The binder covers a face of the halobacterial UPF0212 protein FQU85_11945 that is built mostly from β-strands, with loops and part of a helix along its edges. The structures described here are models, and every effect on binding is a computed estimate that no experiment has tested.

The target, possibly one domain of the full protein: MDRRVVLEAAVPVYDVDTADEAVRIAIAKTGDSLNPDLNYVDIGPATRECPNCGEPENAAFVAADEGLVALELELTVYNVERDEHAARIARSELGRHLADVPLAVLDVADA

The starting design, an 80-residue minibinder: PRRRDFARAKLEEAEEIVRSSGGHRSSEIQSALELFELIVRNYIDDDDDDDFDDDDEIKALIEFIKIATRLLIKLIEENQ

The predicted pose of the binder on its target:
Amino acid sequence: MDRRVVLEAAVPVYDVDTADEAVRIAIAKTGDSLNPDLNYVDIGPATRECPNCGEPENAAFVAADEGLVALELELTVYNVERDEHAARIARSELGRHLADVPLAVLDVADA
Amino acid sequence: PRRRDFARAKLEEAEEIVRSSGGHRSSEIQSALELFELIVRNYIDDDDDDDFDDDDEIKALIEFIKIATRLLIKLIEENQ
């Protein structure tokens, strides 16, 4: 069975002034790290909401020229029997290319 | 098992830093803590006992904890 796996990556960025700049840099850096081997992974800013009001928030946190960007990564893992296997494969593949970036599995669903 | 203990301790430390800032928290600080919690809990909850080599994951987690903690402190300082 094929499984769609969604992960969140926490990508640090440096020497940035704004959250929008941080997001763009993080996406580019992540894309550079994954291509060409993992060119099938969808990369985008994570959807985040303000915990106090529920309104959308920027995916990046920036303070003192440093930032941390939440990116959402999505890929399909083929021919796996269990969600846990799909999640582990996805983390392993992405982790090999994103060595300094922690990954959290958000969702595993039938593709 | 030592990475689970370390990660748990660091999560508790981050929660205490935010809690000790009083009730005066910006939504940004809370959102940053939620990202910290998501990442750390994924390593704690998703870990199988005696899983095989994950040295790269441990290094990534340790580096993330350093960066995220520093960022949390800076965010709190900006909110006074």

The binder's second and third helices lie across target residues A10, F61, A63, L68, P102 and A104, with the charged E8, E66 and R91 nearby. Each variant is made from the baseline, the best design up to that point, and is compared with it.

## Variant 1: Y43I and R70Q

The pair under evaluation is Y43I and R70Q, and the resulting binder is predicted to be far looser than the baseline. In the baseline, Y43 on helix 2 rests against target P102, and R70 on helix 3 forms a salt bridge with target E66. Glutamine cannot supply that charge, and isoleucine is shorter than tyrosine. The variant has no reliable placement on the target, so neither change can be singled out.

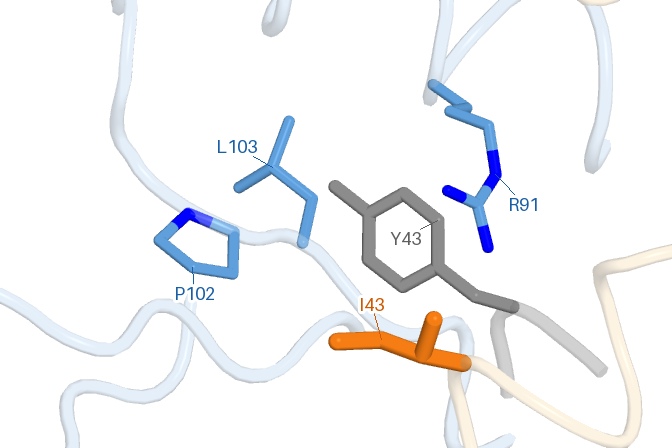
Y43I near target R91, P102 and L103, with the old side chain in gray, the new one in orange and target residues in blue. The close-ups each come from a single predicted structure, whose polar contacts are dashed; the text counts only contacts that most of the models share.

## Variant 2: L71D and L75V

L71D with L75V is likely a major setback. Both leucines belong to helix 3: L71 covers target F61, A63 and L68, while L75 meets A63. No trustworthy complex emerges. Burying aspartate against this nonpolar patch is a plausible cost, though the shorter valine may also contribute.

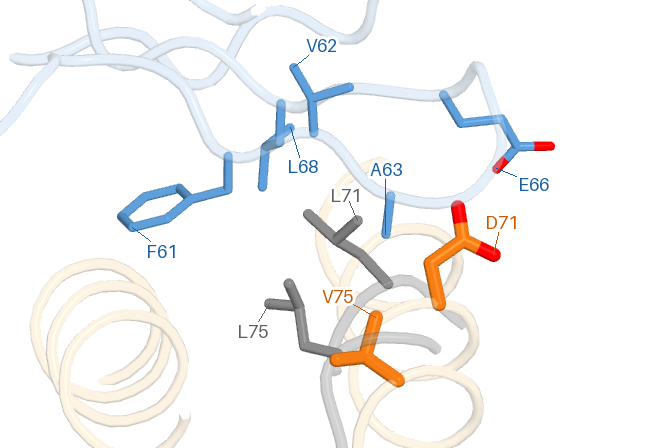
L71D and L75V, laid onto the earlier design's pose, with target F61, V62, A63, E66 and L68.

## Variant 3: E28K and Y43F

Here E28K and Y43F are examined, and predicted binding is essentially unaffected. On helix 2, E28 lies against target F61, which lysine only grazes. Phenylalanine at 43 gives up tyrosine's contact with target P102 and just brushes R91. Neither original contact appears essential, and the baseline stays.

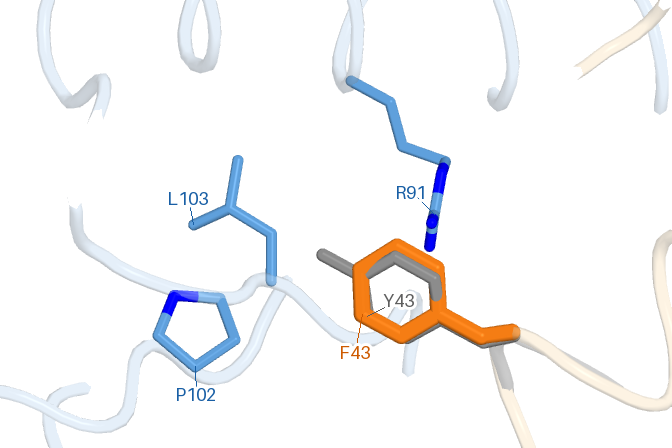
Y43F with target R91, P102 and L103.

## Variant 4: S31E and L75F

S31E with L75F makes modeled binding much weaker. S31 on helix 2 sits against target F61 and hydrogen-bonds with target R48 and E57, while L75 touches target A63. Glutamate could crowd the serine's site and repel target E57, and phenylalanine may be too bulky at 75. Without a dependable model of the complex, both remain guesses.

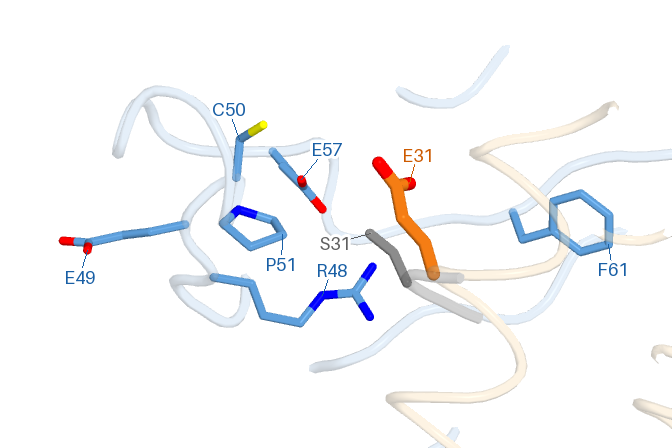
S31E among target R48, E49, C50, P51, E57 and F61.

## Variant 5: S26N and L75N

In terms of predicted binding, S26N with L75N is a large step backward. S26, in a binder loop, only skims target N52, whereas L75 makes a nonpolar contact with target A63. That makes the polar asparagine at 75 the likelier culprit, although the variant settles into no clear position in which to check this.

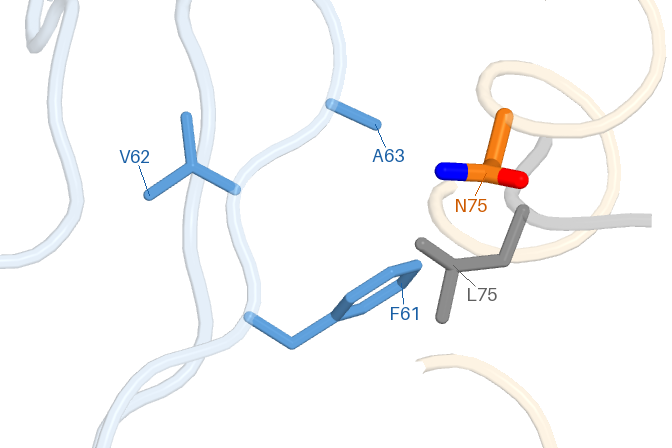
L75N with target F61, V62 and A63.

## Variant 6: S31Y and L35I

The grip of the S31Y and L35I variant is predicted to loosen sharply. L35 lies in the middle of helix 2's binding face, touching target E8, F61, L68 and A70. Isoleucine branches closer to the backbone and may fit there poorly, while tyrosine needs far more room than S31 does beside target R48, E57 and F61. The new contacts cannot be established.

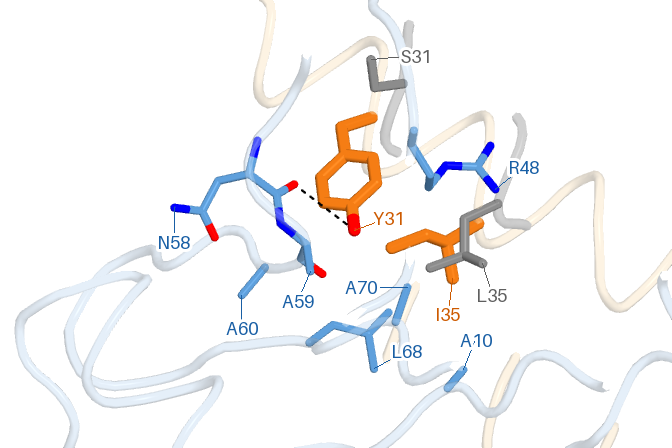
S31Y and L35I with target A10, R48, N58, A59, A60, L68 and A70.

## Variant 7: A32V and L38K

This variant tests A32V and L38K, both on helix 2, and is predicted to bind about as tightly as the baseline. Valine keeps alanine's contact with target F61. Lysine trades leucine's packing against target E8, A104 and L106 for a salt bridge with E8, but comes close to the positive target R48.

Binder K74 gains contact with target A63, while binder L35 loses target F61 and A70, and binder I39 loses target A10. The gains and losses may cancel, and neither change is kept.

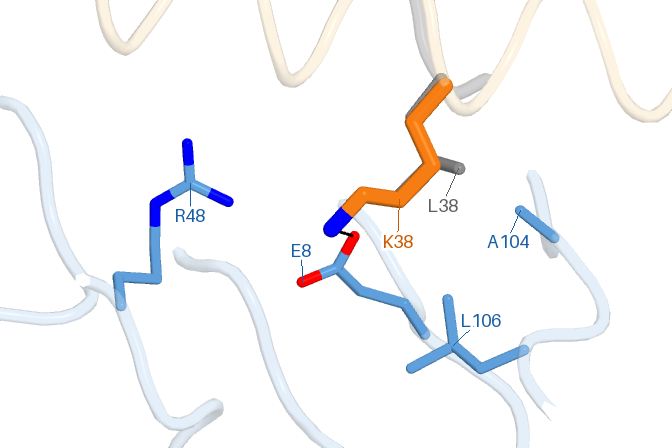
L38K with target E8, R48, A104 and L106.

## Variant 8: D53E

D53E is likely a wash. Neither aspartate nor glutamate at this helix 3 position makes lasting contact with the target. A slightly longer side chain of the same charge has little to alter there, and the baseline stands.

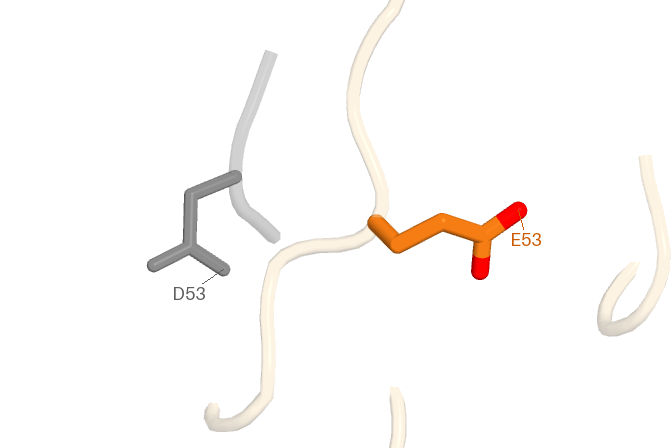
D53E, with the old binder laid onto the new pose and no target residue close enough to draw.

## Variant 9: D47P

Here D47P is examined, and computed binding is about the same. Position 47 lies in the acidic loop between binder helices 2 and 3, and neither residue engages the target consistently. The loop seems to tolerate proline's stiffer backbone without benefiting, so the change is dropped.

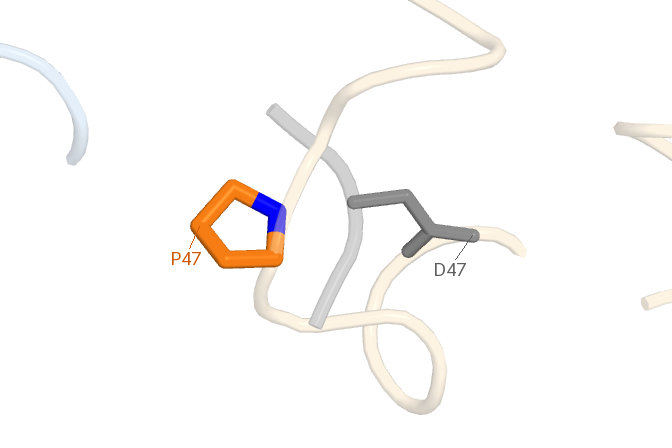
D47P, with no target residue near enough to be shown.

## Variant 10: D56S and L75V

D56S with L75V makes predicted binding far weaker, leaving no credible bound arrangement. D56 on helix 3 has only a glancing contact with target A99, while L75 lies against target A63. Valine is shorter than leucine and less favorable in a helix. Poor results with different partner changes cast suspicion on position 75, though it has not been changed alone.

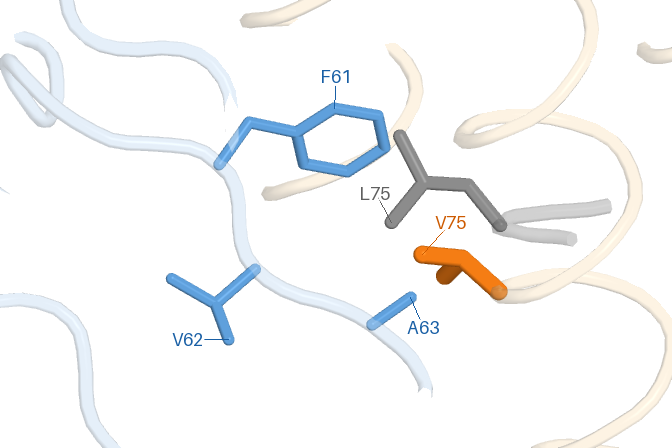
L75V with target F61, V62 and A63.

## Variant 11: F64M and K74Y

For modeled binding, F64M with K74Y is a long step back from the baseline. On helix 3, F64 sets its ring among target A10, L68 and P102, and K74 touches target A64 while pairing with E66. The variant removes both the rigid ring and the positive charge. Either could matter, and its placement is too uncertain to say which.

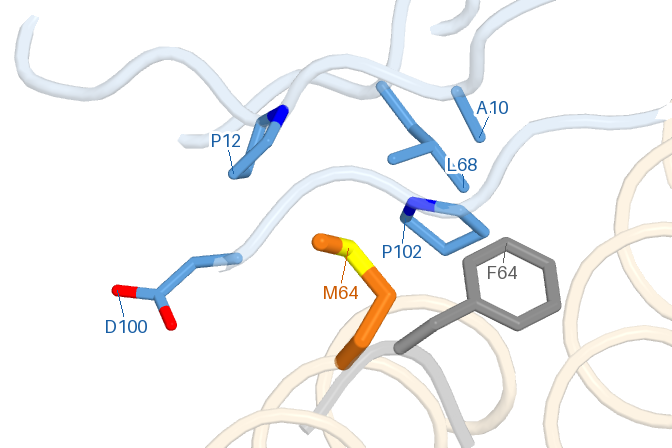
F64M with target A10, P12, L68, D100 and P102.

## Variant 12: A32L

The grip of the A32L variant is predicted to tighten. Both alanine and leucine at this helix 2 position contact target F61, but leucine offers the ring more nonpolar surface. Helix 3 adjusts as well: binder R70 and L71 gain packing against target E66, L71 also meets G67, and binder E78 leaves target A63.

As the only change, A32L earns the credit and enters the baseline. Valine brought no net gain here alongside L38K, so leucine's longer reach may matter.

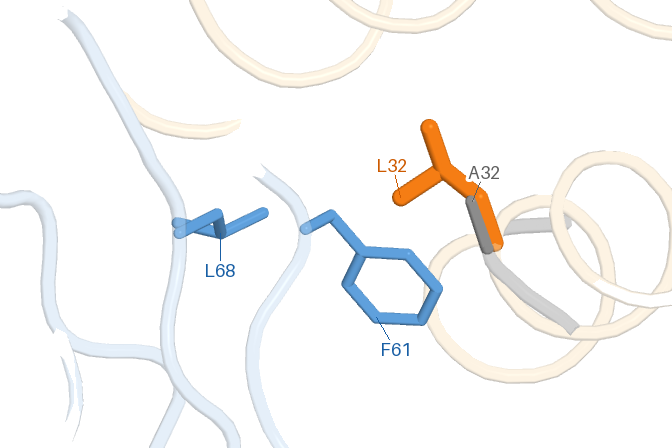
A32L with target F61 and L68.

## Variant 13: E28A and I39A

With E28A and I39A under evaluation, the binder is predicted to be much looser, and it has no well-defined position on the target. Both changes shorten helix 2 side chains: E28 lies against target F61, and I39 against target A10 and P102. Since position 28 accepted lysine earlier, a gap left by the isoleucine is the more probable explanation.

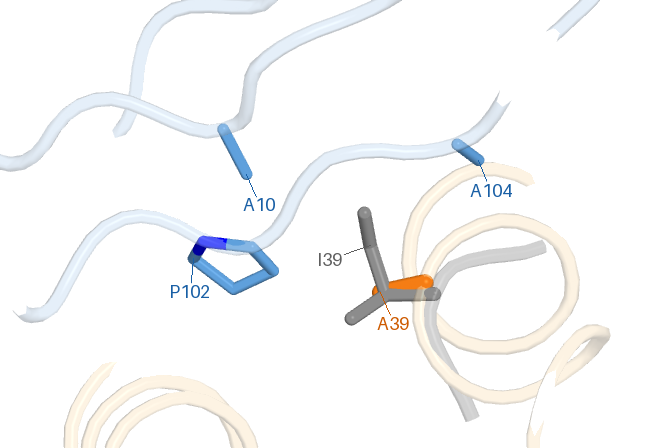
I39A with target A10, P102 and A104.

## Variant 14: L71Y and L75I

L71Y with L75I is likely a setback. L71 now fits against target A63, E66, G67 and L68, whereas tyrosine lies toward F61, V62 and A63. Isoleucine at 75 loses leucine's faint contact with target V62 and A63.

Binder E57 gains a salt bridge with target R91, and binder I67 meets target G67 and L68. However, binder E28, Q30 and L35 lose target F61, P51 and L68, respectively. The larger ring may be disturbing how both helices sit.

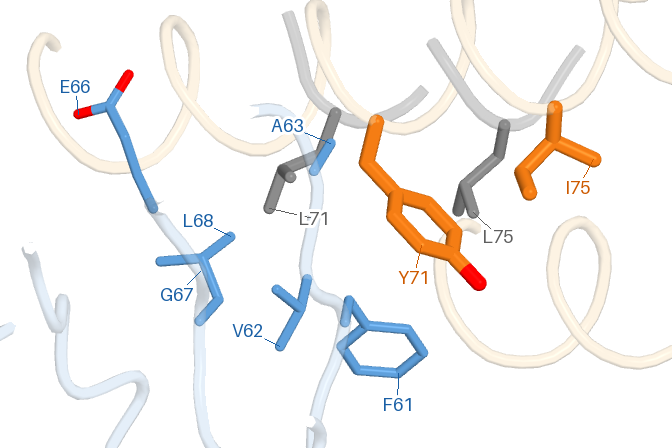
L71Y and L75I with target F61, V62, A63, E66, G67 and L68.

## Variant 15: L35A and D51F

Here L35A and D51F are examined, and predicted binding is diminished. Of L35's contacts with target E8, F61, L68 and A70, alanine retains only F61. Binder E28 also loses target F61, and binder I39 loses target A10. In the binder loop, D51F merely swaps a slight touch of target R88 for one of S92. The thinner packing under helix 2 is the likelier cause.

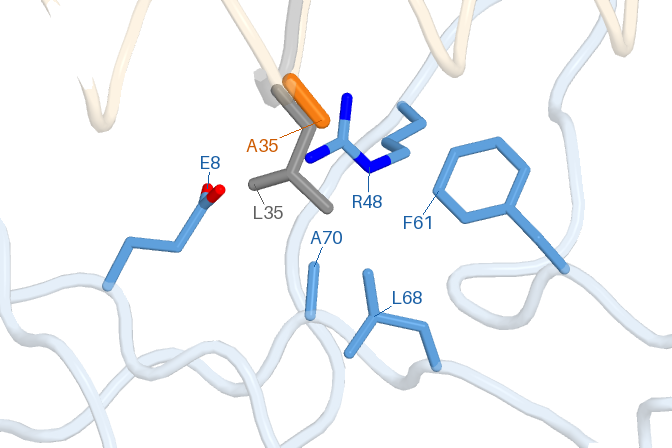
L35A with target E8, R48, F61, L68 and A70.

## Variant 16: S31G and E78R

S31G with E78R makes predicted binding stronger, and both join the baseline. Glycine gives up serine's hydrogen bond with target E57 and only grazes target R48, E57 and F61. Near the end of helix 3, E78 hardly reaches target A63, but arginine donates a hydrogen bond to the backbone of target V62.

Binder L35 gains target A10 and loses L68, which binder I67 picks up. Binder E28 and Q30 release target F61 and P51, and binder E34 approaches the like-charged target E57. The new hydrogen bond may drive the gain, or glycine may let helix 2 settle better; their effects are not separated.

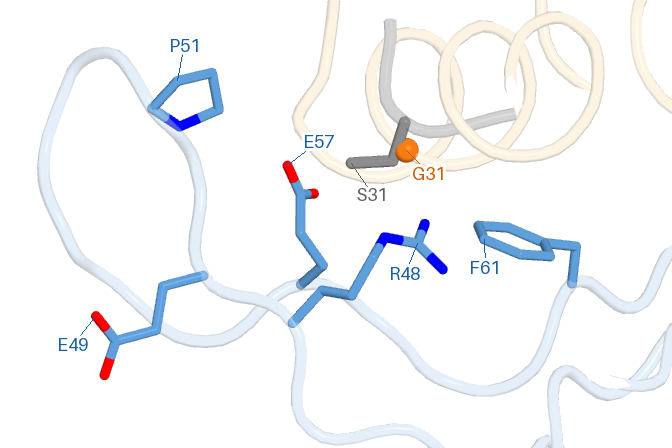
S31G with target R48, E49, P51, E57 and F61.

## Variant 17: R4K and F52P

In terms of predicted binding, R4K with F52P is an improvement, and both are carried forward. Position 4 is in helix 1 and position 52 in the loop before helix 3, and neither holds a contact with the target before or after. Elsewhere, binder K74 gains a salt bridge with target E66, and binder Y43 leaves target P102. Proline might steady the start of helix 3, but the contacts offer no direct explanation.

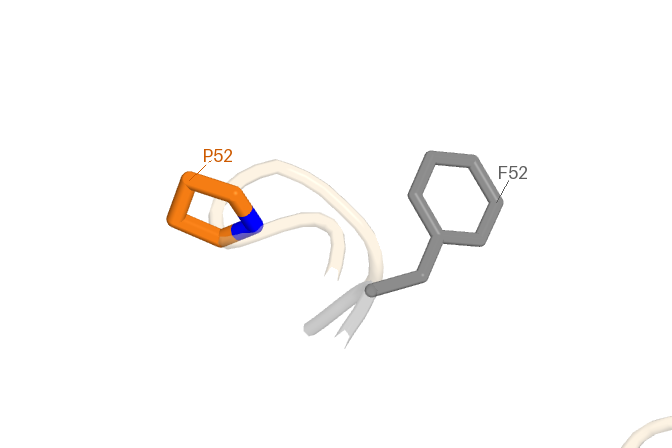
F52P, with the old binder laid onto the new pose and no target residue within drawing range.

## Variant 18: A68L and L71N

The grip of the A68L and L71N variant is predicted to loosen greatly. On helix 3, leucine at 68 turns alanine's slight contact with target L68 into firm packing. Asparagine at 71 abandons leucine's site at target A63, E66, G67 and L68 for F61 and V62, hydrogen-bonding to the V62 backbone.

Binder S27 gains target C50, but binder L35, A60 and I67 lose target A10, D100 and L68, respectively. The added hydrogen bond apparently cannot repay the lost nonpolar fit, though crowding at 68 may share the blame.

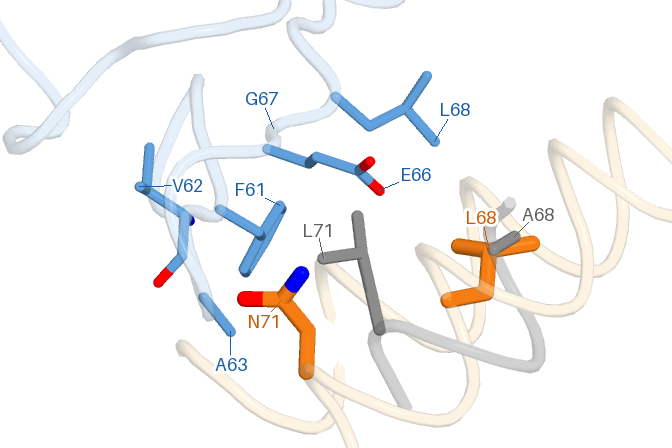
L71N and A68L with target F61, V62, A63, E66, G67 and L68.

## Variant 19: I67L and K74R

This variant combines I67L and K74R on helix 3, and it is predicted to bind more tightly than the baseline. Isoleucine at 67 touches target L68, and leucine extends that contact to P12 and E66. Arginine at 74 keeps lysine's contacts with target A63 and A64 and its salt bridge with E66, adding a hydrogen bond to the A63 backbone. Binder R70 loses some packing against target E66 but still pairs with its charge. Either change could account for the gain, and both are kept.

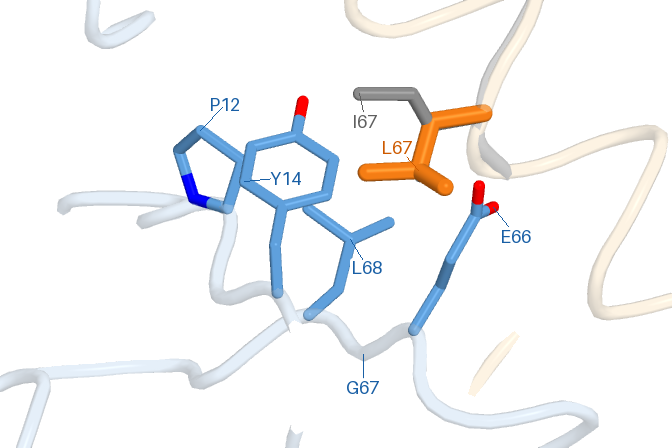
I67L with target P12, Y14, E66, G67 and L68.

## What the target wants

The best design overall is variant 19, which carries R4K, S31G, A32L, F52P, I67L, K74R and E78R. It is predicted to bind far better than the starting design, and its interface is modeled with confidence.

Its sequence: PRRKDFARAKLEEAEEIVRSSGGHRSSEIQGLLELFELIVRNYIDDDDDDDPDDDDEIKALIEFIKLATRLLIRLIERNQ

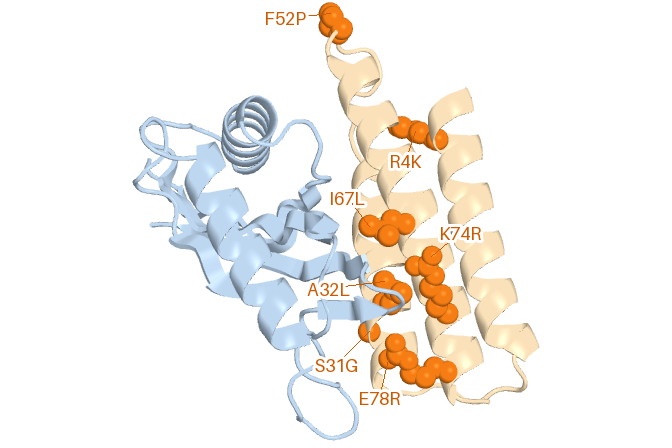
The whole final complex, with the target in pale blue, the binder in pale orange and the side chains that differ from the start as orange spheres.

The predictions favor a well-fitted nonpolar center. On binder helix 2, that means leucine at 32 against target F61, leucine at 35 across target E8, A10, F61 and A70, and isoleucine at 39 against target A10 and P102. On helix 3, binder F64, L67 and L71 surround target L68. Only A32L shows a gain by itself, so the other preferences rest on paired changes.

Around that center, the models favor long, positive side chains at binder positions 70, 74 and 78, which reach target E66 and the backbone of V62 and A63. At the opposite edge, binder D46 and E57 pair with target R91, binder N42 hydrogen-bonds to it, and binder D48 pairs with target R88, although these binder positions are never varied.

The predictions argue against large side chains at binder position 31, alanine at 35 or 39, polar or aromatic replacements for L71, and removing the ring at 64 together with the charge at 74. L75 is also best left alone: its contact is slight, yet every variant that replaces it fares worse. Binder positions 28, 38, 43, 47 and 53 appear more forgiving, accepting some changes with little effect on predicted binding.